A nanobody against the arm-type DNA-binding domain of a Halomonas integrase

The binder covers a surface where a β-strand, a short loop and a helix lie side by side, with leucines and alanines bordered by polar and charged residues. The target is an integrase arm-type DNA-binding domain-containing protein from Halomonas, possibly just one domain of it. All structures and binding effects described here are computed, not measured in a laboratory.

Target sequence: MSANNERRPLNQFNVRRLIDTEGWSEVWDTEVSGFHVRKTSKSASYRLSYRHPITHKRHTLTLGRADQIAFRDAKEAAAQTVSMLARQALSQQVEAVYNQCSATNQSS

Starting nanobody: EVQLVESGGGLVQAGGSLRLSCVASGITISSKLMAWYRQPPGNERDWVATIYGSSTSYADSVKGRFTVSRDNAKNTLYLQMNSLEPEDTATYYCWDFKHIIWGQGTLVTVSS

The predicted pose of the binder on its target:
Amino acid sequence: MSANNERRPLNQFNVRRLIDTEGWSEVWDTEVSGFHVRKTSKSASYRLSYRHPITHKRHTLTLGRADQIAFRDAKEAAAQTVSMLARQALSQQVEAVYNQCSATNQSS
Amino acid sequence: EVQLVESGGGLVQAGGSLRLSCVASGITISSKLMAWYRQPPGNERDWVATIYGSSTSYADSVKGRFTVSRDNAKNTLYLQMNSLEPEDTATYYCWDFKHIIWGQGTLVTVSS
């Protein structure tokens, strides 16, 4: 257990303070699910953790370094990805139901 | 049909250069955030570079040697790889955060 799993509404100011702070931490955004900043002793990166809608496995993607990509741009990209993942998950559930209905409606 | 197609990989000697290309099929690649990742043989996929608008970001292991760029008119993402090292051997993938798709990748082999 560690303070590295802290959750708070991220913004450009608290991310900048995190970048300037020594030490290791991970702070998860409360607004965009899975979006977080991972700080190591030398760098900080924006990351997005998600569950793949098809394989159901957990993945974590690095979006870029926090000192090279603006916070707003990283958060926007993360939000767009989360929205698309939700749409893909819903679309697969609808298709599965449709295929099941189509299979049961076939006559001999 | 929606696909990302990477190309430009091959066998190159250490110290050499390659330019990778990534073209989307069936979609218009956004000028938003895109990235390159690589998967060395028998290892997990690692982040390489990100581009968003005019902003770029690189993993420490490639900074100064690799350059990511985009040609919006051709809907193509590039990765210029210079001063290649054997540790750069991997299958390289481009990634579009808006459409959440992986391509089949392009193999880069760097011999000593």
């Amino acid at each position: 257990m560690s303070a590295n799993n802290e959750r708070r509404p991220l913004n450009q100011f608290n991310v900048r303070r995190l970048i300037d702070t020594e030490g290791w931490s991970e702070v998860w955004d409360t607004e965009v699910s899975g979006f977080h900043v991972r700080k190591t002793s030398k760098s900080a990166s924006y990351r997005l953790s998600y569950r793949h809608p098809i394989t159901h496995k957990r993945h974590t993607l690095t979006l870029g370094r926090a000192d090279q990509i603006a916070f707003r741009d990283a958060k926007e990209a993360a939000a767009q990805t989360v929205s698309m993942l939700a749409r893909q998950a819903l679309s697969q559930q609808v298709e599965a139901v449709y295929n099941q209905c189509s299979a049961t409606n076939q006559s001999s | 049909e929606v696909q990302l197609v990477e190309s430009g990989g091959g066998l190159v000697q250490a110290g050499g250069s390659l330019r990778l290309s990534c073209v989307a099929s069936g979609i218009t690649i956004s000028s938003k955030l895109m990235a390159w990742y690589r998967q060395p043989p028998g290892n997990e996929r690692d982040w390489v570079a990100t581009i968003y608008g005019s902003s770029t970001s690189y993993a420490d292991s490639v900074k100064g040697r690799f350059t990511v760029s985009r040609d919006n008119a051709k809907n193509t993402l590039y990765l210029q790889m210079n001063s290649l090292e054997p540790e750069d051997t991997a299958t390289y993938y481009c990634w579009d955060f808006k459409h959440i798709i992986w391509g089949q990748g392009t193999l880069v082999t760097v011999s000593s």

Numbering runs sequentially along each chain and follows no antibody scheme. At the start, the binder's framework lies along the target strand from Leu61 to Arg65, CDR2 reaches the loop at Gln68 and Ile69, and CDR1 and CDR3 meet the helix running from Asp73 to Gln88. Each trial alters the parent, meaning the best design so far. Substitutions are always in the binder.

The first trial, H99N, leaves predicted binding about the same. His99 in CDR3 only grazes the target's Gln88, and asparagine makes no lasting contact, so little seems to be at stake. The parent stays.

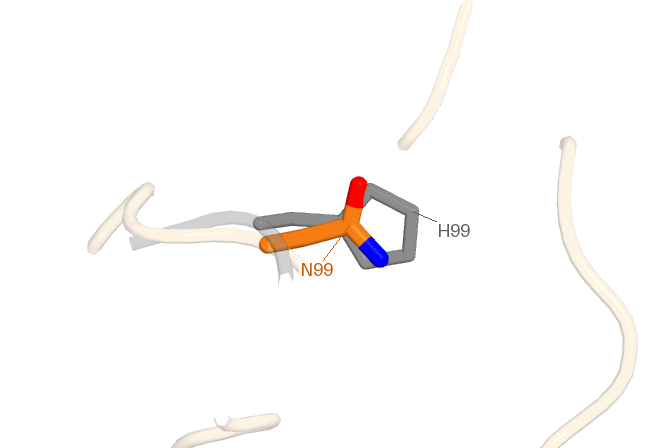
H99N, with no target residue near enough to draw; close-ups show old side chains gray, new ones orange and target residues blue. Each close-up shows one of several predicted models, with close polar atoms joined by dashes; a bond that most other predictions lack is treated as absent in the text.

Y52F/S57A is predicted to impair binding and is dropped. Both substitutions remove a hydroxyl from CDR2. Phe52 still rests against the target's Asp73 but cannot hydrogen-bond to Glu76. Ala57 still touches Gln68, but loses serine's hydrogen bonds to that residue and the Arg65 backbone, along with its contact with Ile69. The binder's Phe97 also leaves the target's Leu61. Either substitution could be responsible.

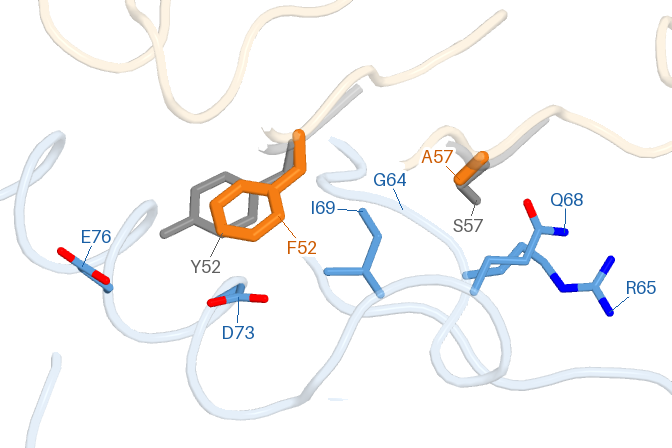
Y52F/S57A beside target residues Arg65, Gln68, Ile69, Asp73 and Glu76.

S57D/Y58F gives a large predicted loss, and the complex cannot be modelled reliably. The parent's Tyr58 bonds to the target's Gln68 through its backbone, which phenylalanine retains. Suspicion therefore leans toward Asp57, whose side chain cannot donate a hydrogen bond as serine does. The pair is discarded.

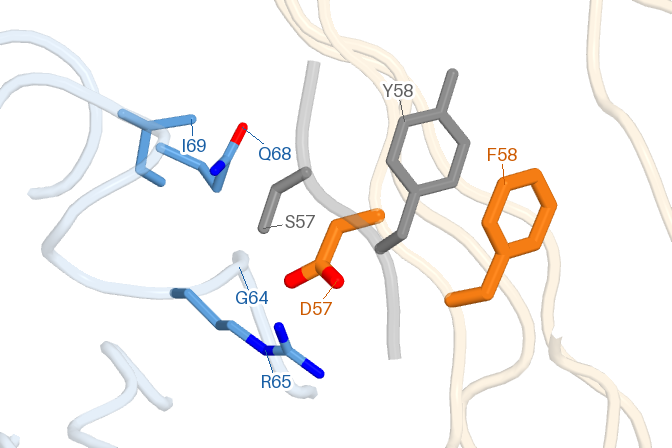
S57D/Y58F near target residues Gly64, Arg65, Gln68 and Ile69.

Y52L comes out level in the prediction and is not adopted. Leucine keeps the contact with the target's Asp73 and gives up the hydrogen bond to Glu76. That bond thus appears dispensable, which points toward S57A as the cause of the earlier Y52F/S57A loss.

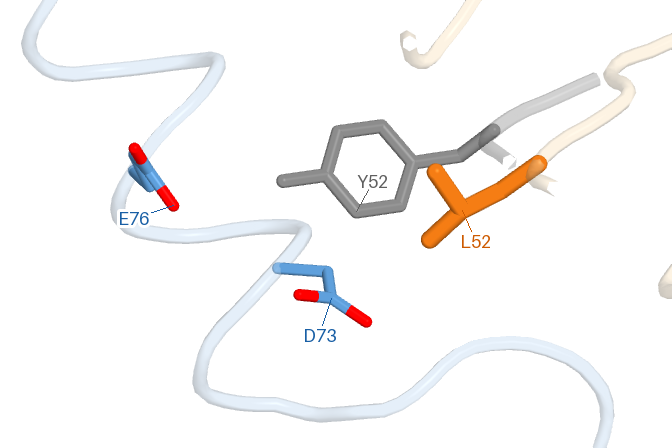
Y52L with target residues Asp73 and Glu76.

T50N/I100V is expected to reduce affinity sharply and is rejected. Asn50 in CDR2 keeps the hydrogen bond to the backbone of the target's Leu63 but loses threonine's packing against that residue, and the binder's Ser57 slips off Ile69. In CDR3, Val100 meets the same Thr81, Met84 and Leu85 as isoleucine did. The visible damage lies around CDR2, though the substitutions are not tested apart.

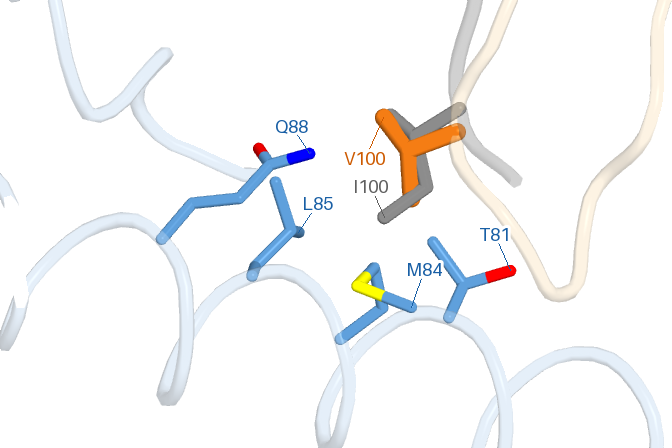
The I100V substitution of this pair, with target residues Thr81, Met84, Leu85 and Gln88.

For I100R, the predicted effect is strongly negative, with no trustworthy binding arrangement. Ile100 lies on a largely nonpolar patch of the target helix formed by Thr81, Met84 and Leu85. A long, charged arginine probably fits poorly there and is costly to bury. Isoleucine stays.

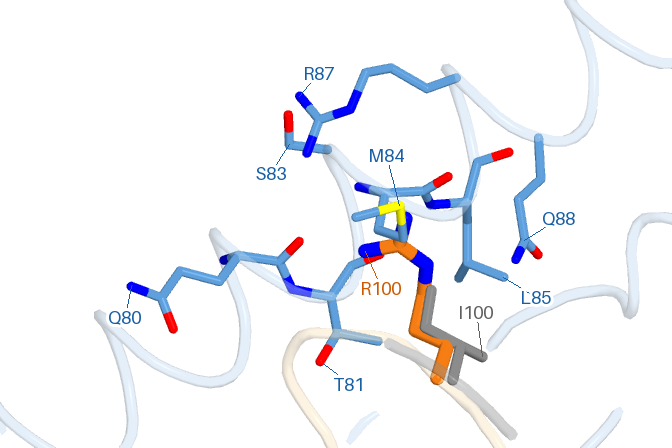
I100R laid onto the parent's pose, among target residues including Thr81, Met84, Leu85 and Gln88.

S57Y/F97V comes out far behind in the prediction, yields no dependable complex and is set aside. Tyrosine may be too bulky for the place of Ser57 beside the target loop. Valine may be too short to reach the target's Leu61 and Leu63, which Phe97 in CDR3 covers.

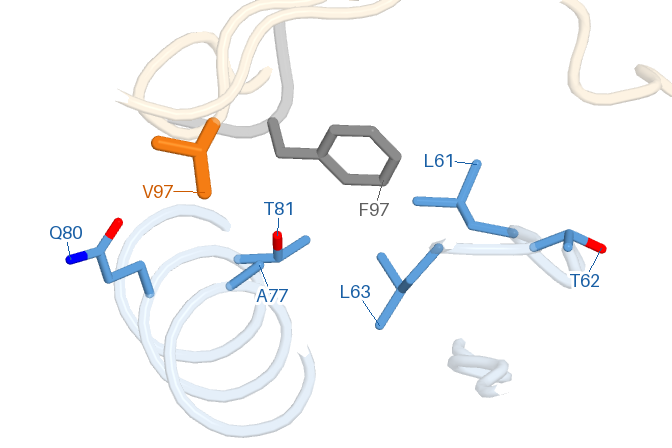
The F97V substitution of this pair, near target residues Leu61, Leu63, Ala77 and Thr81.

L33Y/H99N is predicted to improve binding. Leu33 in CDR1 touches only the target's Ala77. Tyrosine extends across Leu63, Ile69, Asp73, Ala74 and Ala77 and hydrogen-bonds to the Leu63 backbone, bridging strand, loop and helix. Asn99 again has no stable contact, and since H99N alone was neutral, the gain most likely belongs to Tyr33. Both pass into the new parent.

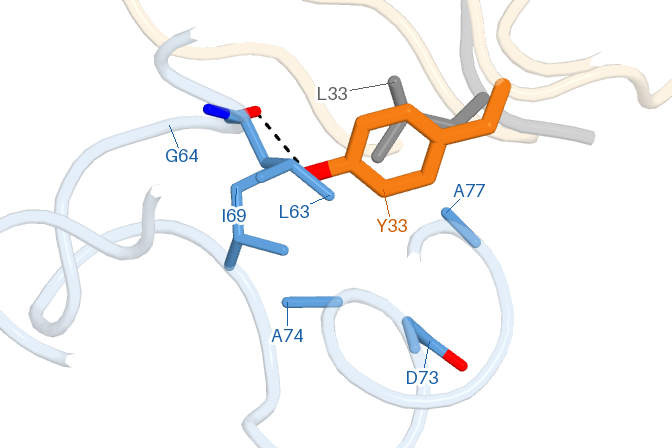
L33Y among target residues Leu63, Ile69, Asp73, Ala74 and Ala77.

T56S/S57P is expected to reduce affinity greatly, and its placement on the target is uncertain. Thr56 in CDR2 only skims the target's Gln68, so Pro57 is the likelier cause: proline has neither a hydroxyl nor a backbone NH to offer the loop. The parent is retained.

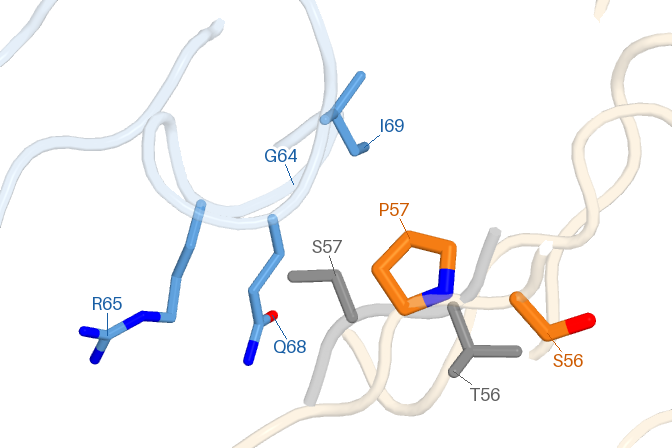
T56S/S57P beside target residues Arg65, Gln68 and Ile69.

Y33R/K98R brings a heavy predicted loss, with no credible docking, and is abandoned. Arginine at 98 keeps the charge of a CDR3 lysine that leans on the target's Gln80. At 33, it puts a charge where the ring fills a mostly nonpolar hollow, plausibly the greater disruption even with the target's Asp73 nearby.

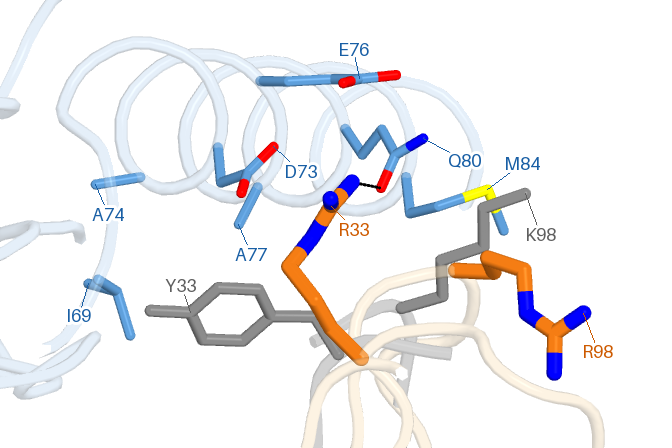
Y33R/K98R near target residues Ile69, Asp73, Ala74, Ala77 and Gln80.

K98P/I100V comes out ahead in the prediction and becomes the parent. Pro98 keeps lysine's contact with the target's Gln80, while Val100 meets Met84 and Leu85 where this parent's isoleucine met Leu85 and Gln88. Proline may stiffen CDR3 in a useful shape, but neither substitution can be credited alone. Valine is evidently acceptable, which casts T50N as the probable problem in T50N/I100V.

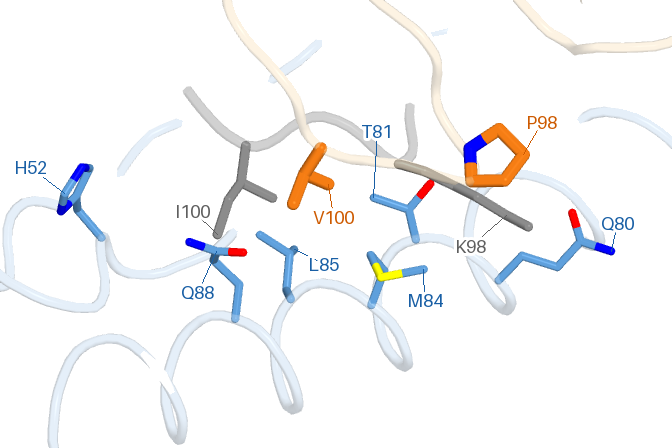
K98P/I100V with target residues Gln80, Thr81, Met84, Leu85 and Gln88.

K32N is expected to enhance affinity and is carried forward. Neither lysine nor asparagine at this CDR1 position holds a contact with the target. The binder's Val100 gains one with Thr81, but the contacts do not explain how the substitution helps.

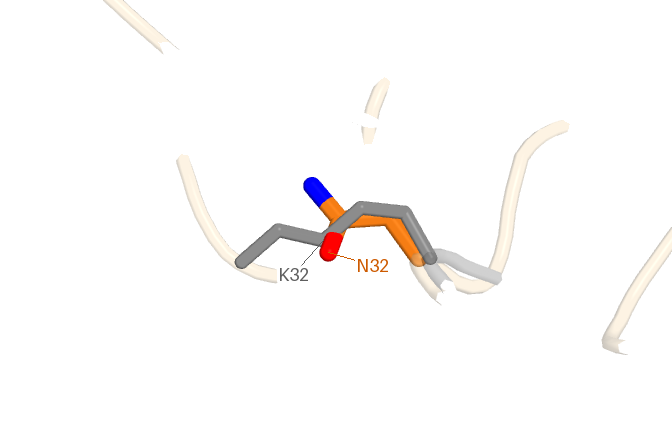
K32N, with no target residue close enough to be shown.

Y58T/V100E is predicted to impair binding severely, leaves no reliable model and is not kept. Threonine could in principle preserve the backbone bond to the target's Gln68. Glutamate, however, brings a charge to the patch around Met84 and Leu85. Together with I100R, this suggests that position 100 tolerates neither sign of charge.

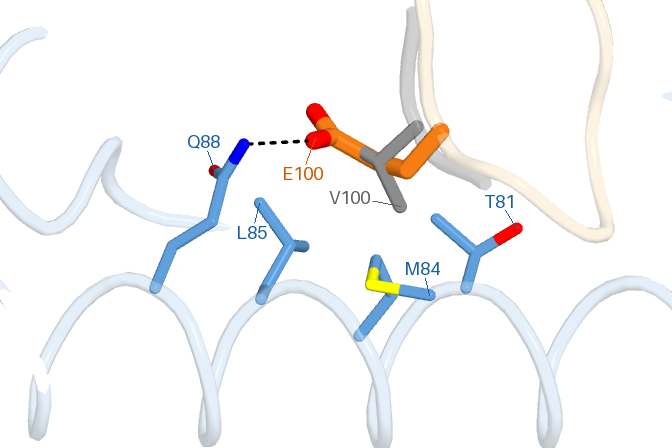
The V100E substitution of this pair, facing target residues Thr81, Met84, Leu85 and Gln88.

For Y52W/S55D the predicted effect is strongly negative, so the parent stands. Trp52 adds a contact with the target's Ile69 and a hydrogen bond to Asp73, and the binder's Trp95 and Val100 now reach the target's Tyr50. Yet the binder's Tyr33 loses Ile69, Asp73 and Ala74, perhaps displaced by the larger ring. Asp55 also replaces a serine that merely brushed Ile69, placing a negative charge near Asp73. Crowding, repulsion or both may outweigh the new contacts.

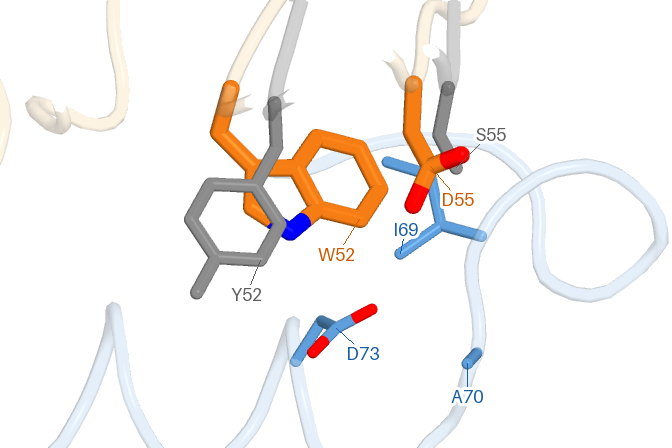
Y52W/S55D next to target residues Ile69, Ala70 and Asp73.

Y33D/Y58E falls far behind in the prediction, without a convincing complex, and is rejected. Asp33 removes the bridging ring and would sit close to the target's Asp73, a likely source of repulsion. The share of Glu58, at a position that binds Gln68 through its backbone, is unknown.

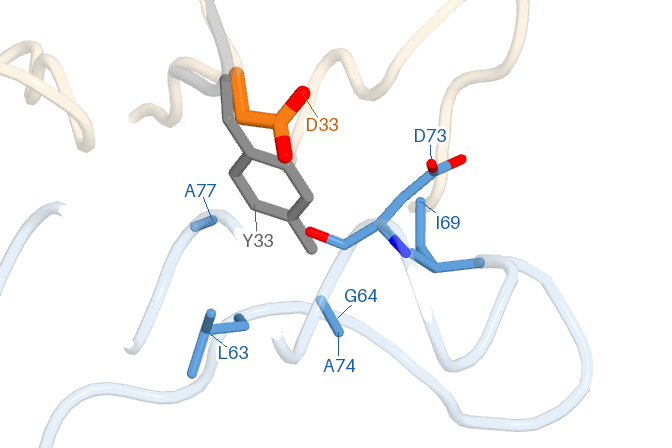
Y33D laid onto the parent's pose, with target residues Leu63, Ile69, Asp73, Ala74 and Ala77.

A large predicted loss follows Y33D/F97V, which cannot be placed with confidence and is dropped. In the parent, both rings lie against the target's Leu63 and Ala77, so replacing them probably hollows out the nonpolar core of the interface.

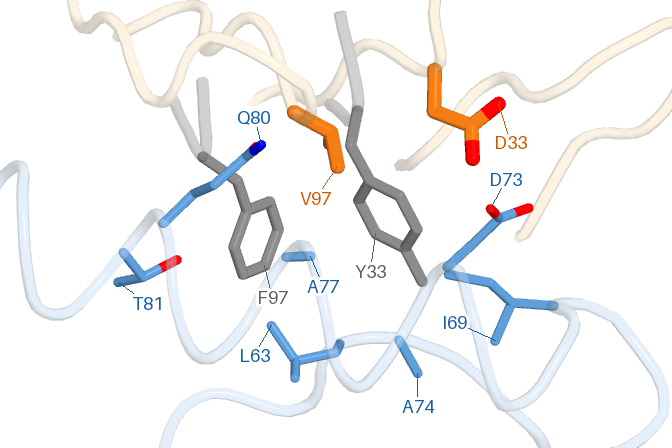
Y33D/F97V near target residues Leu63, Ile69, Asp73, Ala77 and Thr81.

Y58D/N99L makes no appreciable difference to predicted affinity and is not taken up. Asp58 keeps the backbone hydrogen bond to the target's Gln68, and Leu99, like asparagine here, only skirts Met84 and Gln88. This tolerance suggests that the earlier losses involving position 58 arose mainly from the accompanying substitutions.

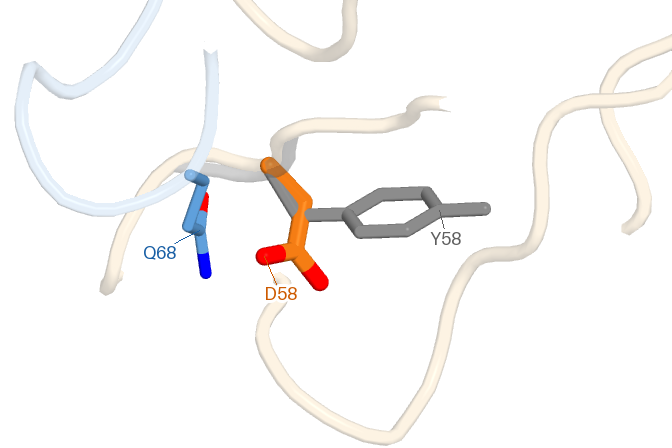
The Y58D substitution of this pair, beside the target's Gln68.

F97I/N99G is expected to reduce affinity substantially and is discarded. Ile97 touches Ala77, Gln80 and Thr81 on the target helix, but loses Leu61, Leu63 and the backbone hydrogen bond to Thr81. The binder's Tyr33 also parts from Ile69, Asp73 and Ala74. New hydrogen bonds from the Gly99 backbone to Gln88 and from Tyr52 to Glu76, and a contact between Trp95 and Thr81, do not compensate. The missing ring is a plausible cause, though glycine may also loosen CDR3.

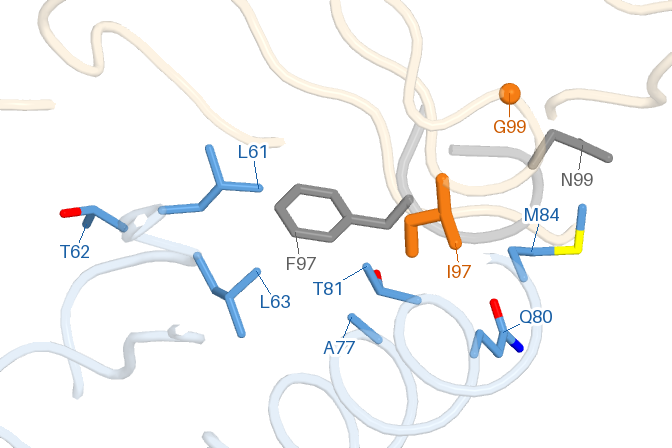
F97I/N99G with target residues Leu61, Leu63, Ala77, Thr81 and Met84.

The best design overall carries K32N/L33Y/K98P/H99N/I100V. It comes out far ahead of the start in the prediction, with a confidently modelled interface.

Final nanobody: EVQLVESGGGLVQAGGSLRLSCVASGITISSNYMAWYRQPPGNERDWVATIYGSSTSYADSVKGRFTVSRDNAKNTLYLQMNSLEPEDTATYYCWDFPNVIWGQGTLVTVSS

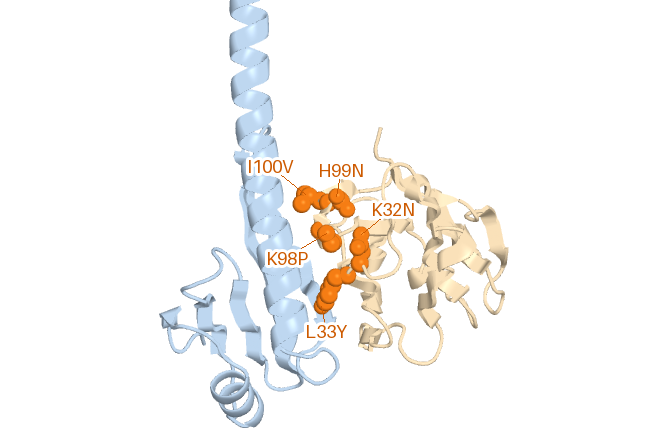
The final complex, with the target pale blue, the binder pale orange and side chains that differ from the start as orange spheres.

The predictions favor an aromatic core on this target: Tyr33 filling the hollow between the target's Leu63, Ile69 and Ala77, and Phe97 spanning Leu61, Leu63 and Ala77. They favor small hydroxyl-bearing side chains in CDR2, with Thr50 against Leu63 and Ser57 bonding to Arg65 and Gln68, and a compact hydrophobic residue at 100 against Met84 and Leu85. The binder's Tyr37, Trp47, Trp95 and Trp102 line the target strand and its Asp60 forms a salt bridge with Arg65, though none of these is varied. Asn32 is preferred to lysine for unclear reasons, and Pro98 is favored in company with Val100. Positions 58 and 99 appear permissive, and 52 accepts leucine.

Drawing mostly on paired substitutions, the predictions disfavor charge at 33 or 100, replacing Ser57 or Thr50, shrinking Phe97, and added bulk or negative charge beside the target's Asp73. New peripheral hydrogen bonds do not appear to repay the loss of central packing.